The target is the PH domain of human A-kinase anchor protein 13.

Target sequence: KLVRDGSVFLKNAAGRLKEVQAVLLTDILVFLQEKDQKYIFASLDQKSTVISLKKLIVREVAHEEKGLFLISMGMTDPEMVEVHASSKEERNSWIQIIQDTIN

Starting nanobody, numbered sequentially along the chain: QVQLVESGGGMVQPGGSLRLSCAASGFNFLDALMSWVRRAPGKGPEWVSTILVIDGITSYADSVKGRFTISRDNAKNTLYLQMNSLKPEDTALYYCTAFAWPRTPYYSRVDRYWGQGTQVTVSS

The two are predicted to dock like this:
């Protein structure tokens, strides 16, 4: 059920990075942040950060080696979340495991 | 500068067809996620279709599945929407949009860009 977890950064509309804990399950990817000694769902630009893997596209960010895009192409207007890892290698690792989990 | 210029709208009878075009410039077309969104008179925006340009992976709103086809020509940096079996409820201003990096030194985030729209009117 749990596939992988780890610390990543979400980029908001203003270009600022927020450190969150990514939790990849078999069917969803969630981002959590700590509040009052509990983990709660992270909020990015007032939007949910619980992402279905159904029809999820994962891509590298051009000109940012640590960045990846998560793109939901479901039954609604697509949403895009920009996620940064600590290194290019971690970014590549995240892309690989998310893609493998989707397949 | 990012530009999205729609064309191909017009008046058509129910059951007719139109092909919309969106000429794109100012960003890397292959990296883009491009969509058509429409706005009927007095209504809010309604998503129609999306394509991931590099792979050609597509998705459609239920209201247009089987009737509309999104496509692109990478050599011409152009997005298309083929609309068949048009109905009066398809009457709207159709916008081309893109999630894209502009061709500027600003690499802080991907922005969403909009064209001015092209009007499609389906009436008897």
């Amino acid at each position: 059920k749990l596939v992988r977890d780890g610390s990543v950064f979400l980029k908001n509309a203003a270009g600022r990075l927020k450190e969150v804990q990514a939790v990849l399950l078999t069917d969803i990817l969630v981002f959590l942040q700590e509040k009052d000694q509990k983990y709660i769902f992270a909020s990015l630009d007032q939007k949910s950060t619980v992402i279905s893997l159904k029809k999820l596209i994962v891509r590298e960010v051009a000109h940012e080696e640590k960045g990846l895009f998560l793109i939901s192409m479901g039954m609604t207007d697509p949403e895009m979340v920009e996620v940064h890892a600590s290194s290019k290698e971690e970014r590549n690792s995240w892309i690989q495991i998310i893609q493998d989990t989707i397949n | 500068q990012v530009q999205l210029v729609e064309s191909g709208g017009g008046m058509v009878q129910p059951g007719g067809s139109l092909r919309l075009s969106c000429a794109a410039s100012g960003f890397n077309f292959l990296d883009a996620l491009m969509s058509w969104v429409r706005r009927a008179p007095g209504k809010g925006p309604e998503w129609v279709s999306t394509i991931l340009v590099i792979d050609g992976i597509t998705s459609y709103a239920d209201s247009v599945k089987g009737r509309f086809t999104i496509s692109r020509d990478n050599a011409k940096n152009t997005l298309y929407l083929q609309m068949n079996s048009l109905k009066p409820e398809d009457t709207a201003l159709y916008y081309c949009t893109a999630f894209a990096w502009p061709r500027t030194p600003y690499y802080s985030r991907v922005d969403r860009y909009w064209g001015q729209g092209t009007q499609v009117t389906v009436s008897s």

All structures and binding effects here are computed, and it would take experiments to confirm them.

## Mutant 1

We begin with p.Phe99Met and p.Ser108Gly, and predicted affinity is lower. In the starting nanobody's CDR3 loop, Phe99 rests against target Met80, while the Ser108 backbone hydrogen-bonds to target Lys11. The mutant cannot be placed reliably, so we can't tell which edit hurts. The start remains our template, the best design so far.

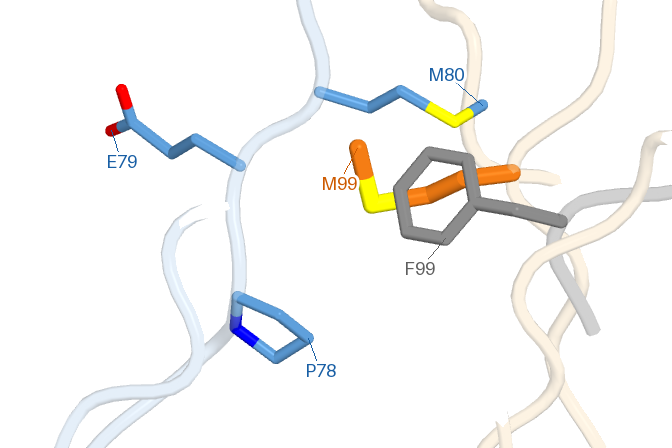
Here is p.Phe99Met, with the old side chain gray, the new one orange, and target Pro78, Glu79 and Met80 blue. In every panel, a dashed line is a polar contact in that particular model; a bond that most other predictions lack is treated as absent in the text.

## Mutant 2

Together, p.Tyr107Arg and p.Arg112Tyr are predicted to diminish binding sharply. Binder Tyr107 has no consistent partner, but Arg112 forms a salt bridge with target Asp77. Tyrosine lacks the charge for that, a plausible cause, though the new arrangement is uncertain.

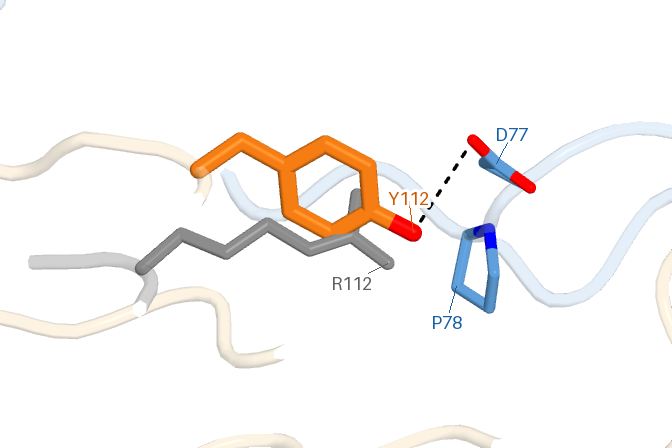
The edit p.Arg112Tyr appears beside target Asp77 and Pro78.

## Mutant 3

For p.Val110His with p.Arg112Tyr, the predicted effect is negative. Binder Val110 only grazes target Phe69, Met80 and Glu82. No dependable complex emerges, but again the charge facing target Asp77 is gone.

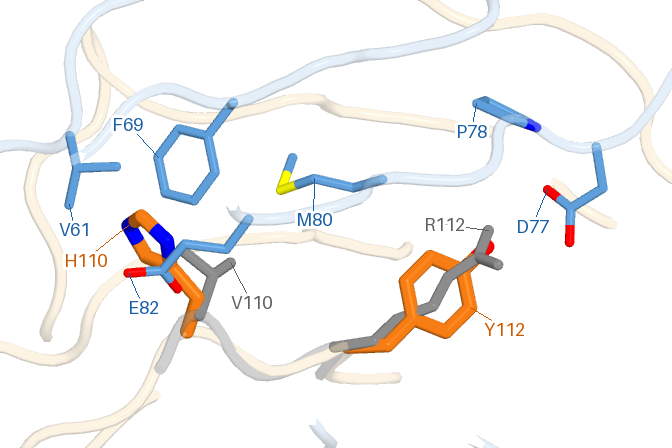
Overlaid on the template's pose, p.Val110His and p.Arg112Tyr appear with target Phe69, Asp77 and Met80.

## Mutant 4

Predicted affinity is also lower with p.Leu52Tyr and p.Arg112Pro. Binder Leu52, in CDR2, nestles against target Ile57 and Met73. Tyrosine may crowd that hydrophobic patch, and proline cannot keep the salt bridge, although the mutant's placement is unresolved.

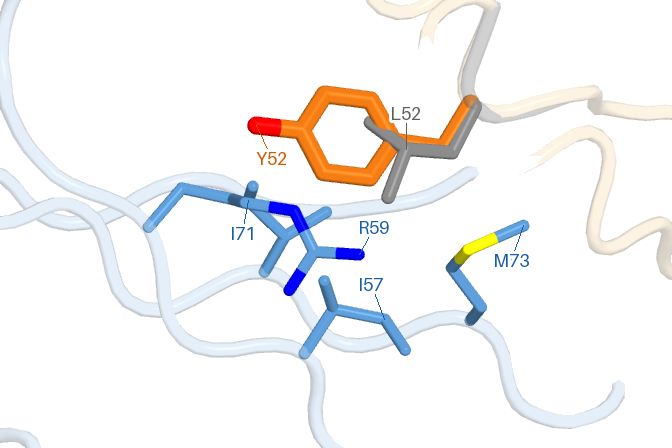
Laid onto the template's pose, p.Leu52Tyr is shown with target Ile57, Ile71 and Met73.

## Mutant 5

Next come p.Asp31Glu and p.Arg109Gly, which are predicted to boost binding greatly. In CDR1, residue 31 merely trades a faint contact with target Ala62 for one with Met80. Binder Arg109 leans on target Ala13 and bonds to its backbone; Gly109 makes a backbone-to-backbone hydrogen bond there. Perhaps flexible glycine lets the main chains fit more easily, though neither edit is tested alone. Binder Phe99 also gains target Pro78 and Glu79. This becomes the template.

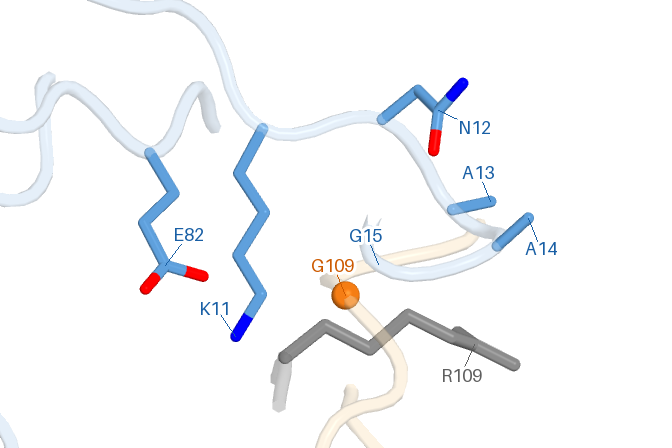
We see p.Arg109Gly near target Asn12, Ala13 and Ala14.

## Mutant 6

With p.Phe99Ile and p.Trp101Leu, predicted affinity is much lower. The template's Phe99 covers target Pro78 through Met80, and its Trp101 meets target Phe69. Smaller aliphatic groups may fill these sites poorly, but we have no trustworthy structure to check.

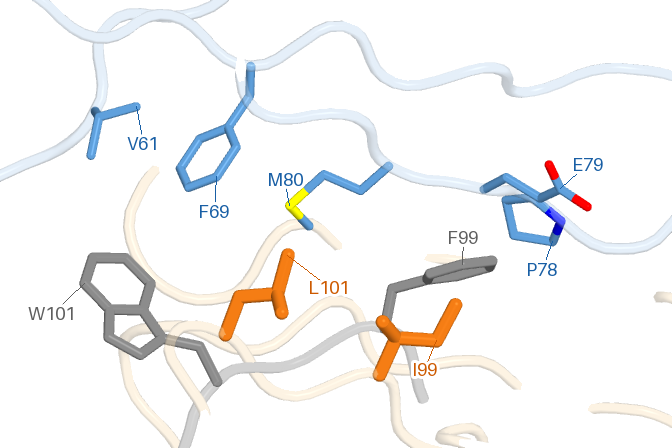
Target Phe69, Pro78 and Met80 accompany p.Phe99Ile and p.Trp101Leu.

## Mutant 7

The pair p.Gly109Asp and p.Val110Phe has a strongly negative predicted effect. Binder Gly109 bonds to target Ala13, and Val110 now sits against target Phe69 and Met80. The new geometry is uncertain; added bulk at either position could displace the loop.

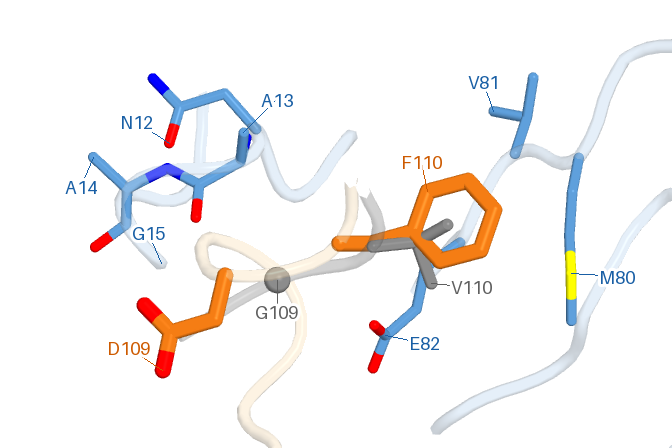
Superimposed on the template's pose, p.Gly109Asp and p.Val110Phe appear with target Ala13, Met80 and Glu82.

## Mutant 8

Combining p.Ser59His and p.Tyr107Ile is predicted to diminish binding. In CDR2, histidine still touches target Met73 but loses serine's hydrogen bond to its backbone, while binder Trp47 loses target Gly74 and Met75. Those losses may be the cost, since binder residue 107 only brushes target Ala14 and Gly15 either way.

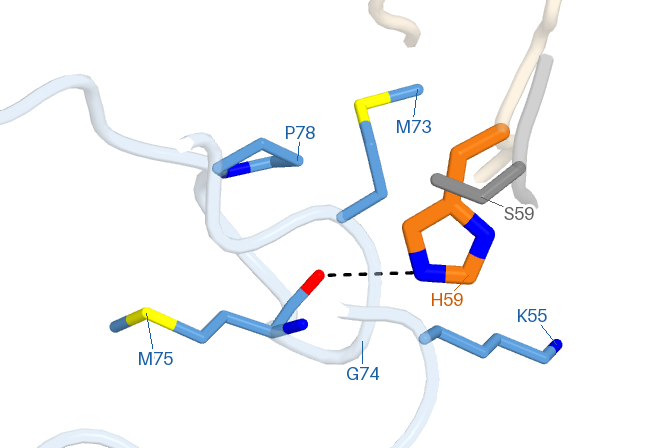
This view shows p.Ser59His by target Met73, Gly74 and Met75.

## Mutant 9

Take p.Phe99Arg with p.Gly109Pro: predicted affinity is far lower. No convincing binding mode appears. Proline restricts the backbone and lacks an amide hydrogen, which could upset pairing with target Ala13, while arginine may poorly replace the ring against target Pro78 through Met80.

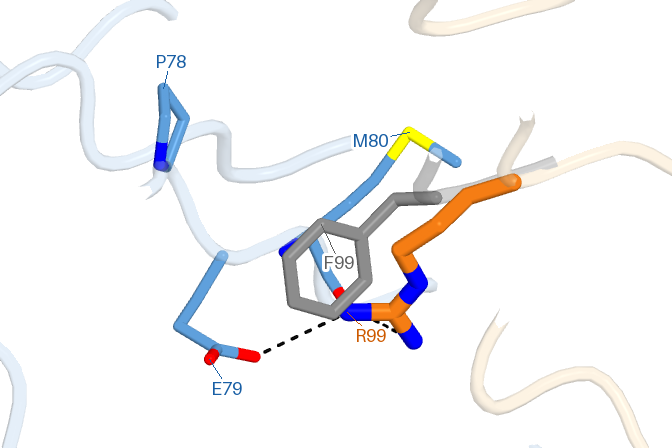
Target Pro78, Glu79 and Met80 are drawn around p.Phe99Arg.

## Mutant 10

For p.Gly109Glu and p.Arg112Lys, the predicted effect is strongly negative. Binder Arg112 pairs with target Asp77, near the like-charged target Lys47. Lysine keeps the charge, so its different shape or the loss of glycine beside target Ala13 may be responsible. The modelled complex is too uncertain to decide.

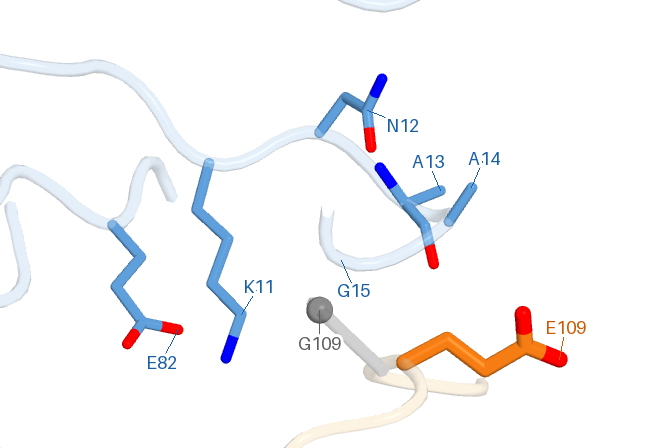
Here p.Gly109Glu is shown with target Lys11, Ala13 and Glu82.

## Mutant 11

The edits p.Leu33Trp and p.Phe99Met are predicted to diminish binding greatly. Binder Leu33, in CDR1, fits among target Ile71, Met73 and Met80, where tryptophan may be too large. Methionine also removes the neighboring aromatic contact, and without a reliable placement both remain suspects.

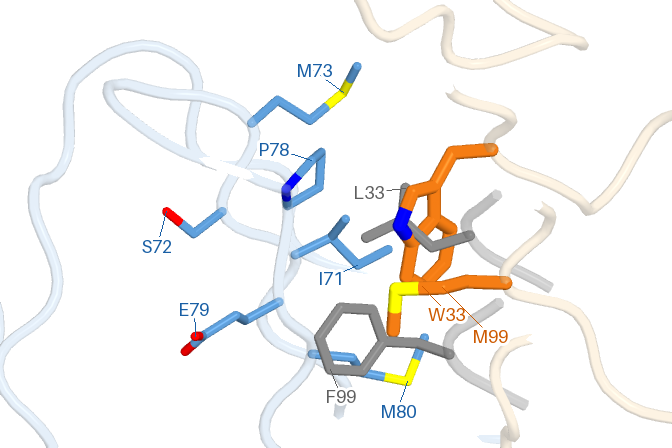
We see p.Leu33Trp and p.Phe99Met with target Ile71, Met73 and Met80.

## Mutant 12

After p.Asp55Glu and p.Ile57Glu in CDR2, predicted affinity is essentially unchanged. Binder Glu55 preserves the salt bridge to target Arg59, suggesting either acid serves. Binder residue 57 shifts from target Ile57 to Met73. Neither edit is carried forward.

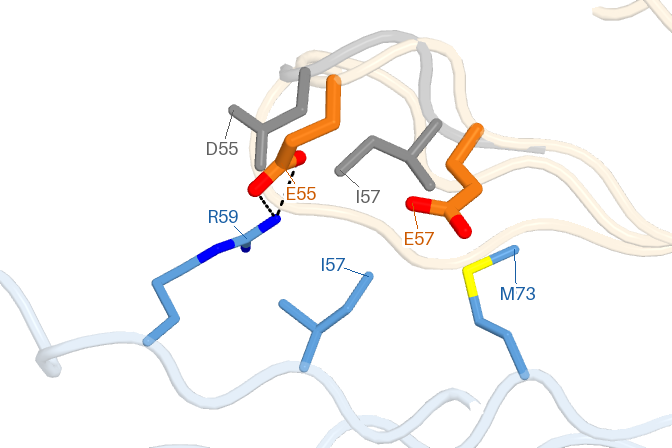
Target Ile57, Arg59 and Met73 appear alongside p.Asp55Glu and p.Ile57Glu.

## Mutant 13

With p.Phe99Gln and p.Asp111Arg, predicted affinity is higher. Binder Gln99 replaces ring packing with hydrogen bonds to the backbone of target Pro78 and Met80. Binder Arg111 keeps aspartate's contact with target Ala13 and adds a hydrogen bond to its backbone. Satisfying exposed main-chain groups may explain the gain, though we can't apportion credit. Both edits join the template.

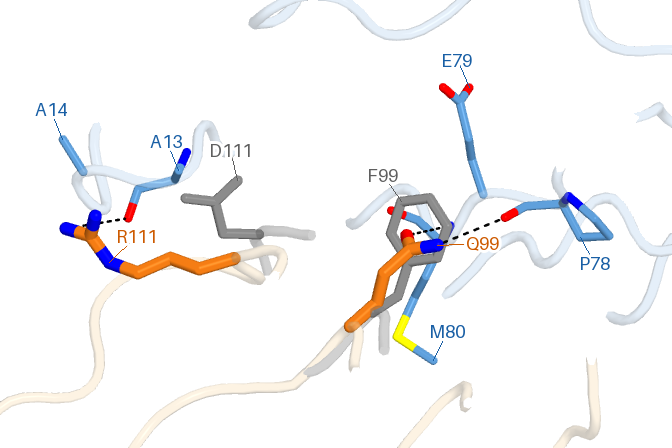
This view shows p.Phe99Gln and p.Asp111Arg with target Ala13, Pro78 and Met80.

## Mutant 14

The pair p.Trp101Arg and p.Val110Ile has a positive predicted effect. Binder Arg101 gives up target His63, keeps Phe69 and hydrogen-bonds to the Ala62 backbone, despite the positive target Lys11 nearby. Binder Ile110, one carbon larger than valine, extends beyond target Phe69 and Met80 to Val81 and Glu82. The binder's Tyr107 backbone also gains a bond to target Lys11. Any of these could contribute, and this mutant becomes the template.

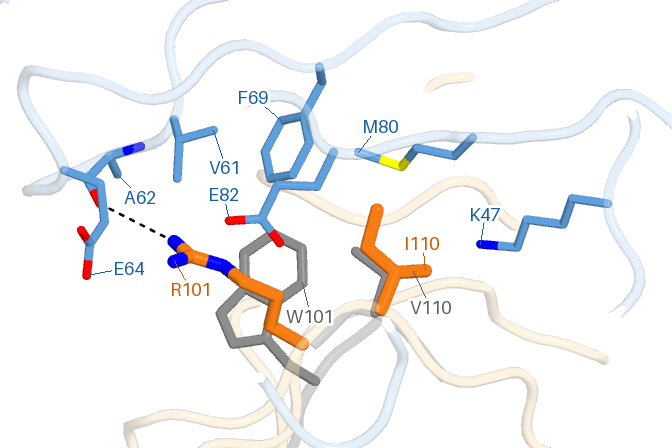
Here are p.Trp101Arg and p.Val110Ile with target Ala62, Phe69, Met80 and Glu82.

## Mutant 15

Now take p.Leu33Met and p.Asp55Lys: predicted affinity is much lower. Lysine removes the salt bridge and puts a positive charge near target Arg59, a likely penalty. However, binder Met33 also loses target Ile71, and binder Ile110 loses target Val81 and Glu82, so charge may be only part of it.

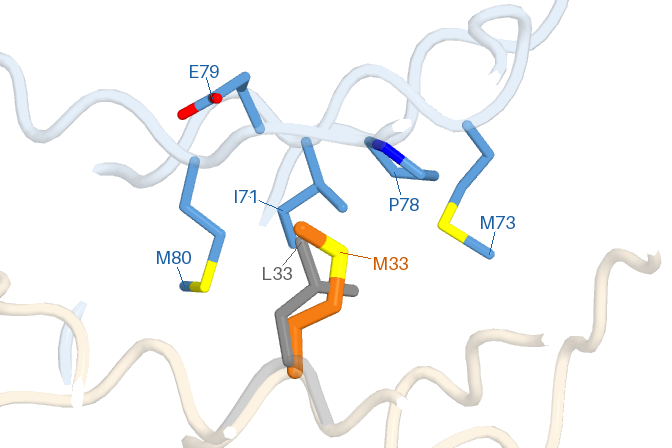
The edit p.Leu33Met appears among target Ile71, Pro78 and Met80.

## Mutant 16

Together, p.Ser108Tyr and p.Ile110Tyr are predicted to diminish binding sharply. Binder Tyr108 touches target Ala14 but forfeits serine's bond to the Ala13 backbone. Binder Tyr110 retains target Phe69 and Met80 but loses Val81 and Glu82. The rings may unseat the loop, and new salt bridges to target Glu79 and Glu82 apparently don't compensate.

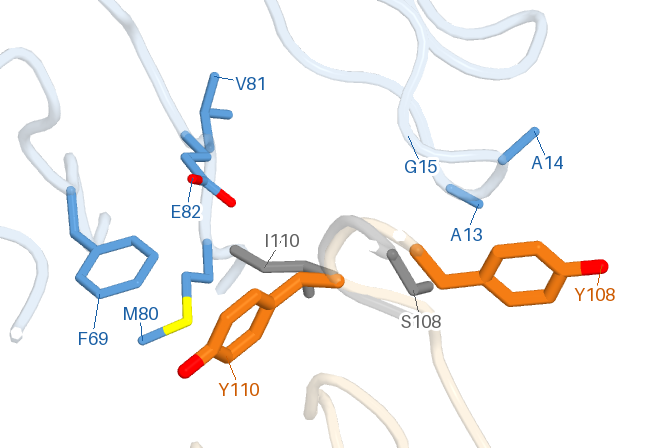
Target Ala13, Ala14, Phe69 and Met80 accompany p.Ser108Tyr and p.Ile110Tyr.

## Mutant 17

For p.Tyr107Asn with p.Gly109Met, the predicted effect is negative. Binder Asn107 keeps the backbone bond to target Lys11. Binder Met109 lies along target Lys11 through Ala13, but binder positions 108 and 109 both lose their hydrogen bonds to Ala13. The extra packing seems a poor exchange.

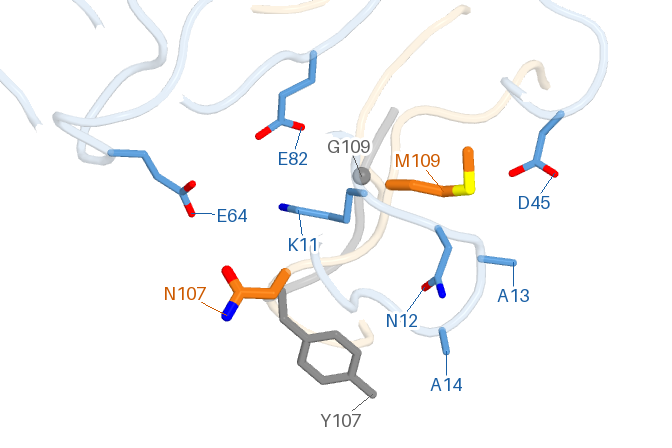
We see p.Tyr107Asn and p.Gly109Met with target Lys11, Asn12 and Ala13.

## What this target wants

The best design overall is mutant 14, with far higher predicted affinity than the start. It carries p.Asp31Glu, p.Phe99Gln, p.Trp101Arg, p.Arg109Gly, p.Val110Ile and p.Asp111Arg.

Its sequence: QVQLVESGGGMVQPGGSLRLSCAASGFNFLEALMSWVRRAPGKGPEWVSTILVIDGITSYADSVKGRFTISRDNAKNTLYLQMNSLKPEDTALYYCTAQARPRTPYYSGIRRYWGQGTQVTVSS

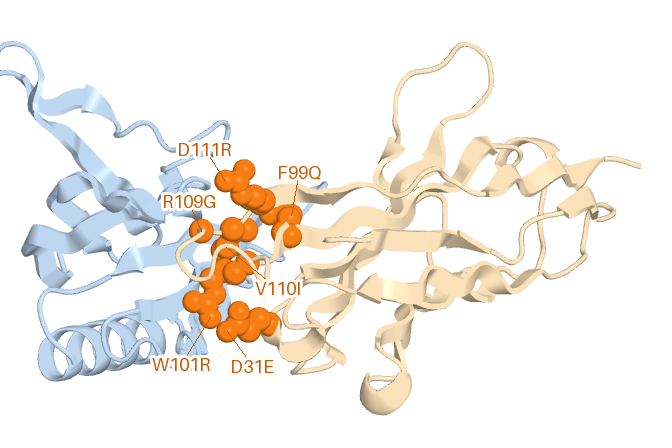
The final complex shows the target pale blue and the binder pale orange, with side chains that differ from the start as orange spheres.

Because the edits come in pairs, preferences at single positions are inferences. The predictions favor a CDR3 that hydrogen-bonds to the target's backbone: binder Gln99 to target Pro78 and Met80, binder Arg101 to target Ala62, and binder Ser108, Gly109 and Arg111 to target Ala13.

They also favor medium-sized aliphatic side chains, binder Leu33, Leu52 and Ile110, across the hydrophobic surface of target Ile57, Phe69, Ile71 and Met80. Two salt bridges complete the picture, with an acid at binder position 55 facing target Arg59, and binder Arg112 facing target Asp77.

In the binder, the predictions argue against aromatic rings at 33, 52 or 110, a positive charge at 55, replacing Arg112, and giving up the glycine at 109.